The starting design was an antibody Fv modelled against a helical face of a bacterial ABM domain-containing protein. The binding effects described here, like the structures, were computed and were not measured in a laboratory.

Target sequence: MILVTTRMKVLSEKRLELSQTLTSLSDSTRMEKGCQSCDFCQSIEDENQLFLLEEWDTRENLMTHLKSEHFKVLLGAMNFLQEPYKRMFHTVFYPKGMGKISAGNKRQNLIRLSSNL

Starting design: VH: EVQLVESGGGLVQPGRSLRLSCAASGFTLSSYQMHWARQVPGKGLEWVSGIFPLGGYKEYADSVKGRFAMSRDNAKNSLYLEMNSLRTEDTALYYCAKRGFSFNRRNYFRLDVWGQGTTVTVSS VL: DIQMTQSPSSLSASVGDRVTITCRASQSIQRGLSWYQQKPGKAPKLLINSASNLESGVPPWFSGSGSGTDFTLTISSLQPEDFATYYCQQGPFLKITFGQGTKVEIK

Numbering runs sequentially along each chain. H: and L: mark the binder's heavy and light chains, and unprefixed residues belong to the target.

The heavy-chain loops covered the helix running through Q20. CDR-H1 lay against L16 and Q20, while CDR-H2 reached from E17 and L18 across to V73 and F80. In CDR-H3, H:F101 and H:F103 rested on L16 and S19, and H:R99 formed a salt bridge with D27. The light chain met the far end of that helix, around M31, and also reached H70 and V73.

The first variant, L:P92→K in CDR-L3, was a poorer predicted binder than the starting design. The proline had rested against D27, S28 and M31, with a backbone hydrogen bond to S24. With lysine, no reliable binding arrangement emerged, so the starting design remained the parent sequence, the best so far and the basis for the next replacement.

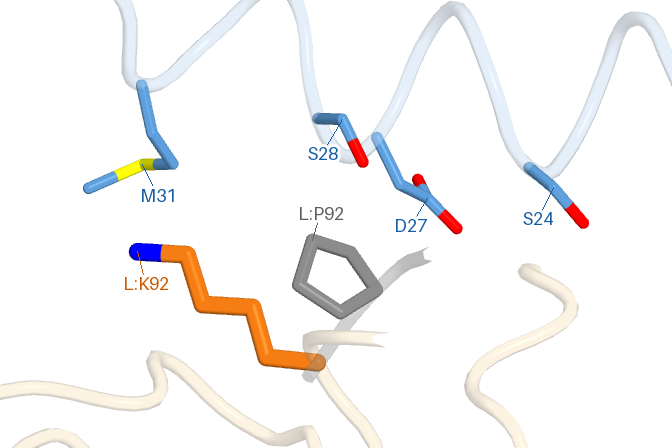
L:P92→K beside S24, D27, S28 and M31, with the old side chain gray, the new one orange and target residues blue. Dashes in these pictures mark polar contacts in a single prediction; the text counts only contacts that most of the models share.

H:Q33→I, in CDR-H1, was predicted to strengthen binding greatly. Glutamine had only grazed Q20 and S24, whereas isoleucine sat against Q20 and hydrogen-bonded to it through the backbone. A compact, branched hydrocarbon probably fitted this spot better than a flexible amide. Although L:Q30 lost its hydrogen bond to the R30 backbone, this variant became the parent sequence.

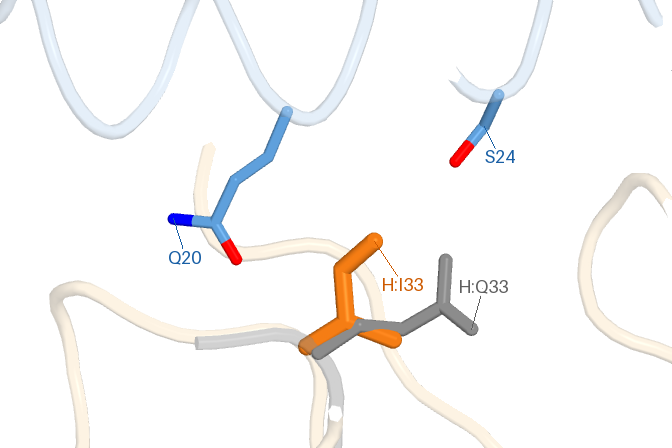
H:Q33→I with target residues Q20 and S24.

In CDR-L1, L:I29→Y gave a poorer predicted binder and was discarded. Tyrosine kept the contact with M31 and added a hydrogen bond to D27, while L:R31 gained a salt bridge to D27. However, L:R31 also came near the like-charged R30, H:R99 lost its hydrogen bond to S24, and L:P92 left S28. These disturbances may have outweighed the gains.

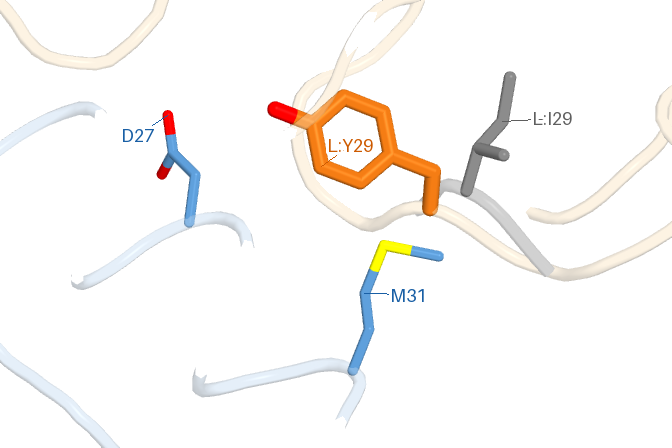
L:I29→Y with target residues D27 and M31.

Predicted binding weakened sharply with H:F52→H in CDR-H2. Phenylalanine had spanned T21, S24 and V73, but the smaller, more polar histidine held only T21. Nearby H:L54 also lost E17 and L18, suggesting that the phenyl ring helped seat the whole loop. The phenylalanine stayed.

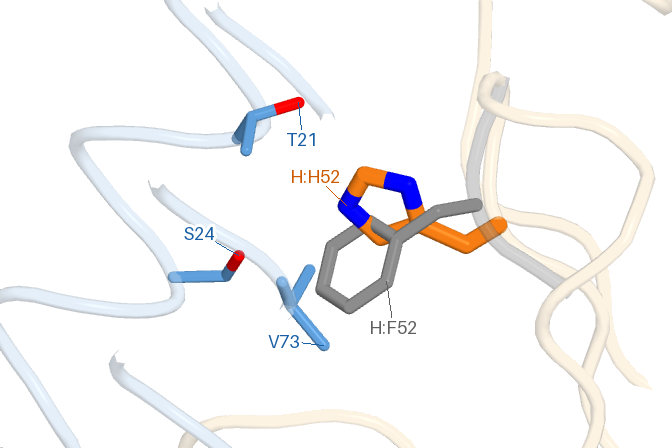
H:F52→H with target residues T21, S24 and V73.

H:R105→Y, in CDR-H3, was predicted to weaken binding and was dropped. Neither side chain touched the target consistently, and the only contact change was a new one between H:S31 and L16. The contacts did not explain this result.

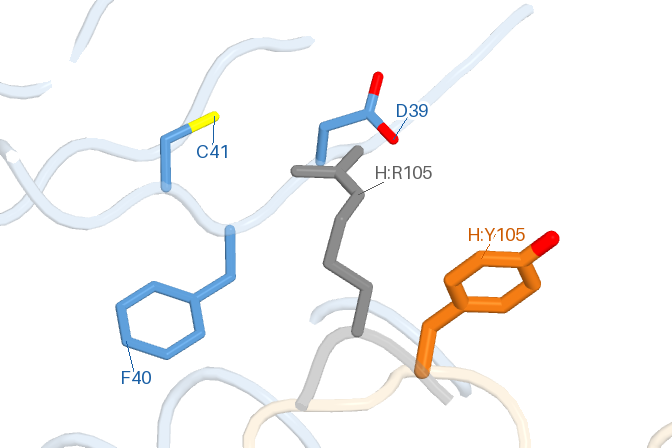
H:R105→Y with target residues D39, F40 and C41.

The variant L:P92→N was a much poorer predicted binder. As with lysine, the model could not place the antibody reliably. Proline restricts backbone motion, so both replacements may have loosened the loop that met D27 and M31. The parent sequence kept its proline.

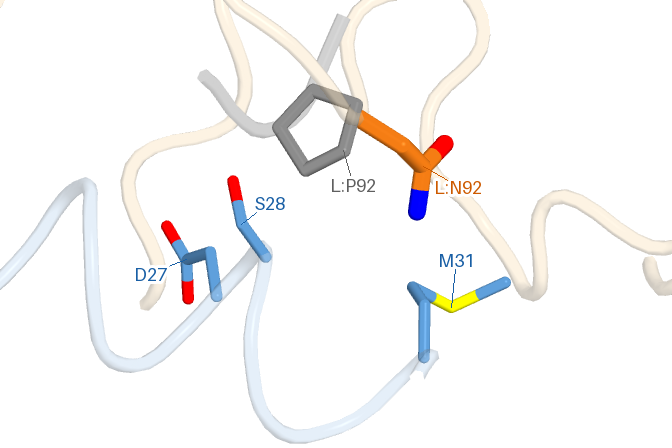
L:P92→N with target residues D27, S28 and M31.

With H:I33→Y, predicted binding was far weaker, and the replacement was rejected. Isoleucine had fitted against Q20, while the tyrosine variant yielded no dependable complex. The large ring may have been hard to accommodate so close to the helix.

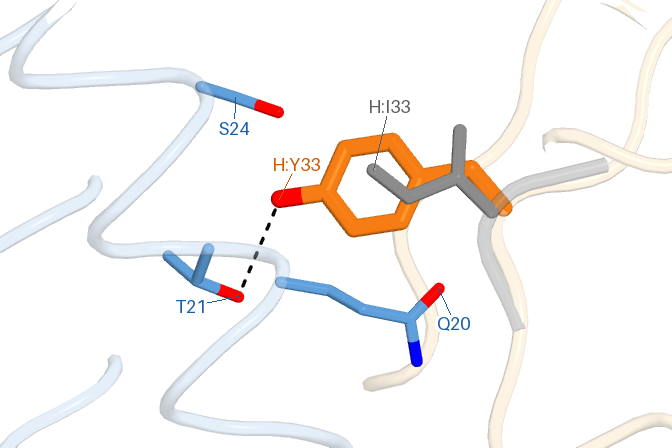
H:I33→Y with target residues Q20, T21 and S24.

H:Y108→V, in CDR-H3, left predicted binding essentially unchanged. Tyrosine had only brushed D27, and valine made no lasting contact, though neighbouring H:F109 now leaned on D27. The position seemed peripheral, and the parent sequence was retained.

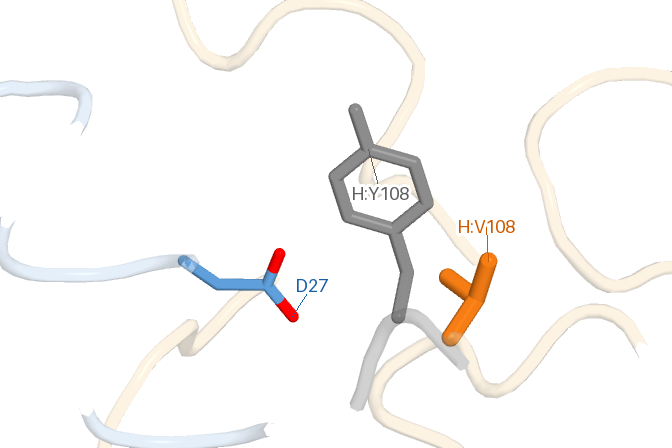
H:Y108→V with target residue D27.

Replacing a serine in CDR-H1, H:S31→R, produced a better predicted binder. In the parent sequence, serine had touched and hydrogen-bonded to E17. Arginine formed a salt bridge with that glutamate, lay along L16 and preserved the backbone hydrogen bond to Q20. Its long stem and positive tip plausibly suited a hydrophobic residue beside an acidic one. It was carried forward.

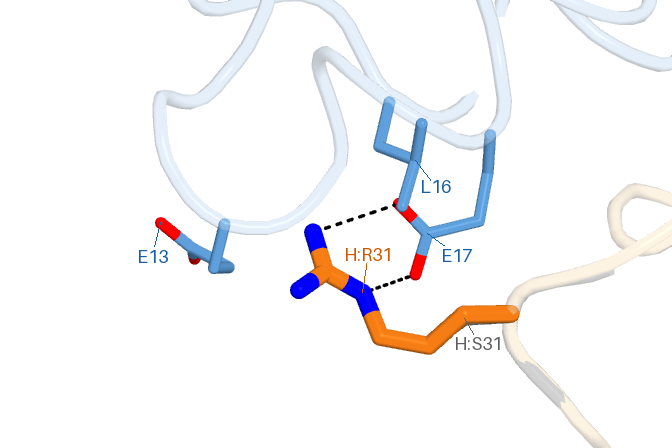
H:S31→R with target residues E13, L16 and E17.

H:F101→T was predicted to weaken binding severely and was set aside. The CDR-H3 phenylalanine had covered L16, S19 and Q20, and without it no trustworthy docking was found. Threonine was probably too small to cover that stretch of helix.

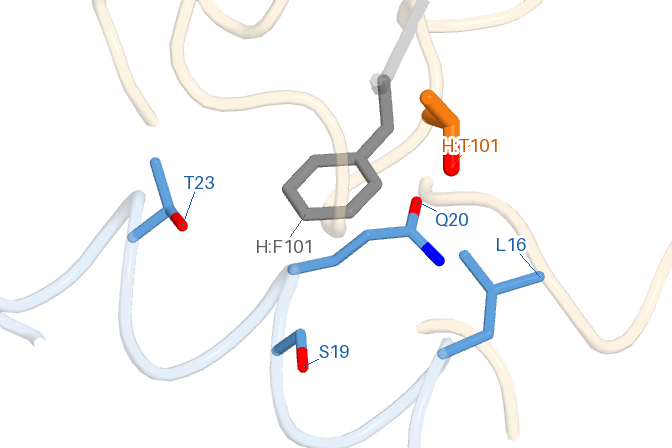
H:F101→T, laid onto the earlier design's pose, with target residues L16, S19, Q20 and T23.

In CDR-L3, L:F93→M made a far poorer predicted binder and was not kept. Phenylalanine had linked S24, L25 and S28 on one helix to H70 and V73 on another. Methionine retained the first patch but lost the second, and H:F103 lost contact with R15. The flexible chain may have occupied the site without supplying the ring's fit.

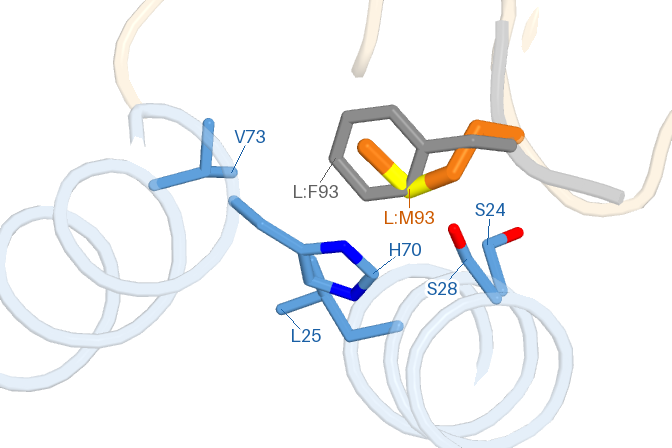
L:F93→M with target residues S24, L25, S28, H70 and V73.

Predicted binding also suffered heavily from H:I33→K, so isoleucine remained. The lysine variant had no credible bound position, leaving no new contacts to compare. A long, charged side chain was presumably ill suited to the close fit against Q20.

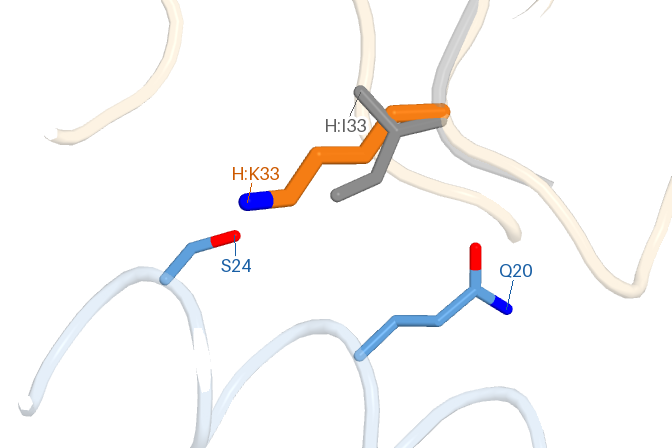
H:I33→K, laid onto the earlier design's pose, with target residues Q20 and S24.

H:R31→N gave a much poorer predicted binder. Asparagine still touched E17 and kept the backbone bond to Q20, but the salt bridge and L16 contact disappeared, and H:I33 no longer pressed against Q20. Like the comparison with serine, this suggested that length and positive charge were useful here. Arginine was retained.

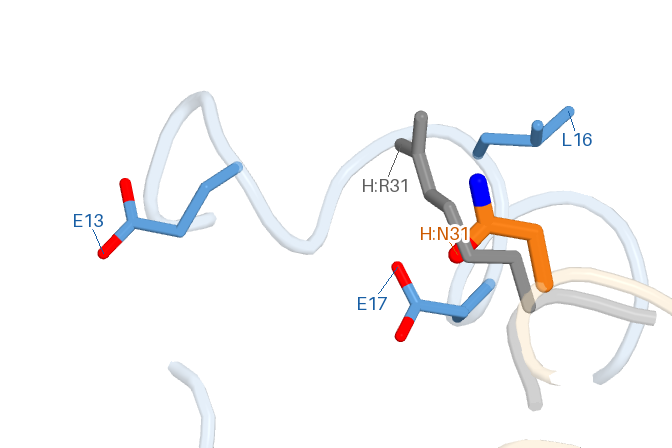
H:R31→N with target residues E13, L16 and E17.

The CDR-H2 replacement H:G55→I was predicted to strengthen binding. Glycine, lacking a side chain, had scarcely reached F80. Isoleucine settled against both A77 and F80, and H:L54 gained a contact with K14. Covering this hydrophobic patch probably accounted for the gain, and the variant became the parent sequence.

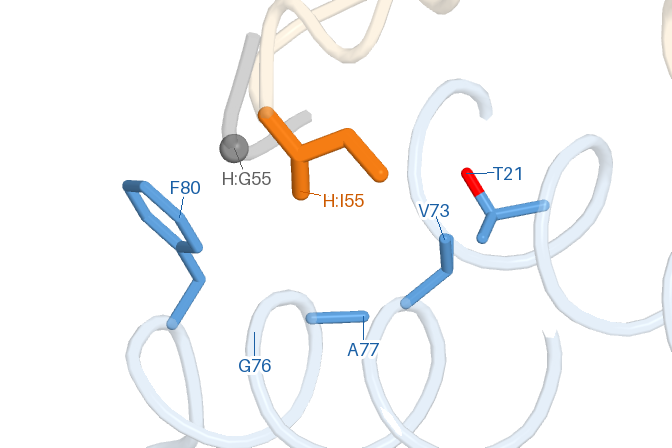
H:G55→I with target residues T21, V73, G76, A77 and F80.

On that background, L:F93→G made little difference to predicted binding and was not adopted. Glycine gave up the ring's contacts and only skimmed S24, D27 and S28. Meanwhile, H:F52 reached L25, H:E59 hydrogen-bonded to H70, and the L:L94 backbone bonded to S24. These neighbours may have compensated in a way they had not with methionine, although the two variants had different parent sequences.

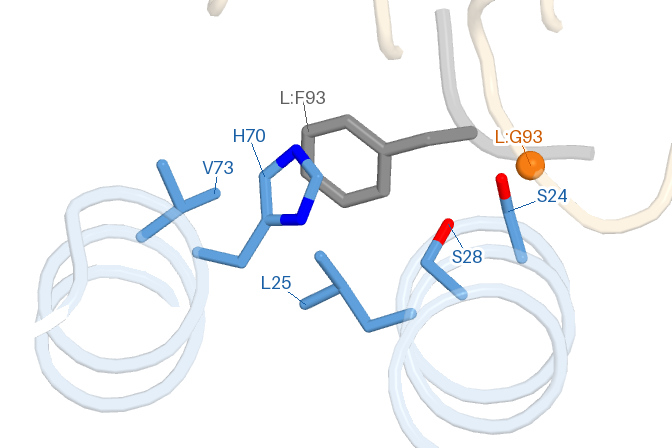
L:F93→G with target residues S24, L25, S28, H70 and V73.

H:I33→E was predicted to weaken binding substantially and was discarded. Glutamate kept the backbone bond to Q20 and added a hydrogen bond to S24, but lost the snug contact with Q20, while L:F93 left S28. The new bond probably could not repay the cost of moving a charge out of water.

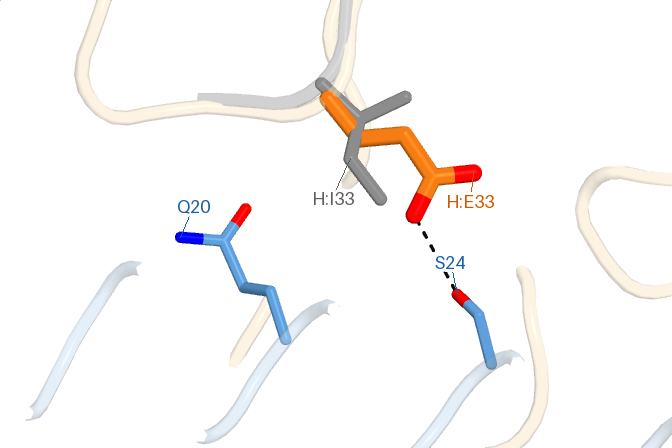
H:I33→E with target residues Q20 and S24.

H:I33→Y, now alongside H:R31 and H:I55, again yielded a poorer predicted binder, though by a smaller margin. This time tyrosine lay against Q20 and S24 and hydrogen-bonded to both. Some neighbours gained contacts, but H:F52 lost S24, H:F103 lost S19 and L:I29 lost M31. The ring apparently fitted only by shifting the surrounding interface, and isoleucine was kept.

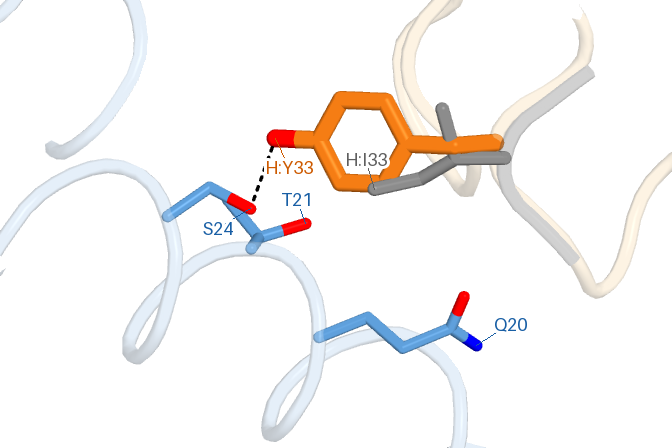
H:I33→Y with target residues Q20, T21 and S24.

The best design overall combined H:Q33→I, H:S31→R and H:G55→I. It was a far better predicted binder than the starting design, and its interface was modelled with confidence.

Final design: VH: EVQLVESGGGLVQPGRSLRLSCAASGFTLSRYIMHWARQVPGKGLEWVSGIFPLIGYKEYADSVKGRFAMSRDNAKNSLYLEMNSLRTEDTALYYCAKRGFSFNRRNYFRLDVWGQGTTVTVSS VL: DIQMTQSPSSLSASVGDRVTITCRASQSIQRGLSWYQQKPGKAPKLLINSASNLESGVPPWFSGSGSGTDFTLTISSLQPEDFATYYCQQGPFLKITFGQGTKVEIK

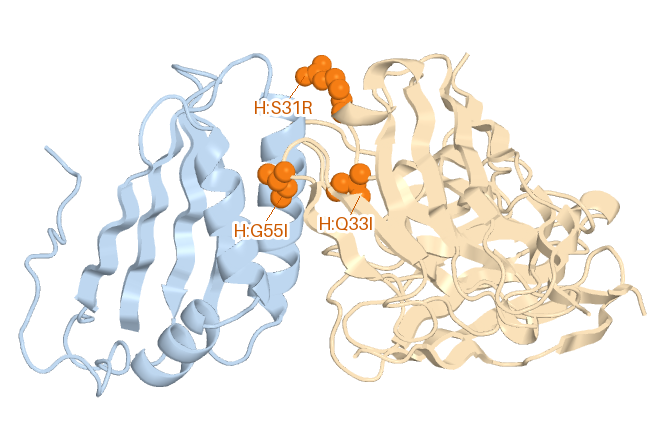
The whole final complex, with the target pale blue, the binder pale orange and side chains that differ from the start as orange spheres.

For this target, the predictions favored close, mostly hydrophobic coverage of the helical face, with a well-placed charge. That meant a compact nonpolar side chain at H:33 against Q20, a long positive one at H:31 reaching L16 and E17, and a hydrophobic one at H:55 over A77 and F80. They also favored phenylalanine at H:52, across T21, S24 and V73, and at H:101, along L16 to T23, with proline at L:92 beside D27 and M31. L:93 was less clear-cut, since glycine matched phenylalanine while methionine did not.

The predictions argued against charged, polar or bulky residues at H:33, a short neutral residue at H:31, smaller polar substitutes at H:52 or H:101, and lysine or asparagine at L:92. Tyrosine was also disfavored at L:29 and H:105. Extra hydrogen bonds did not improve predicted binding when they came at the expense of the surrounding fit.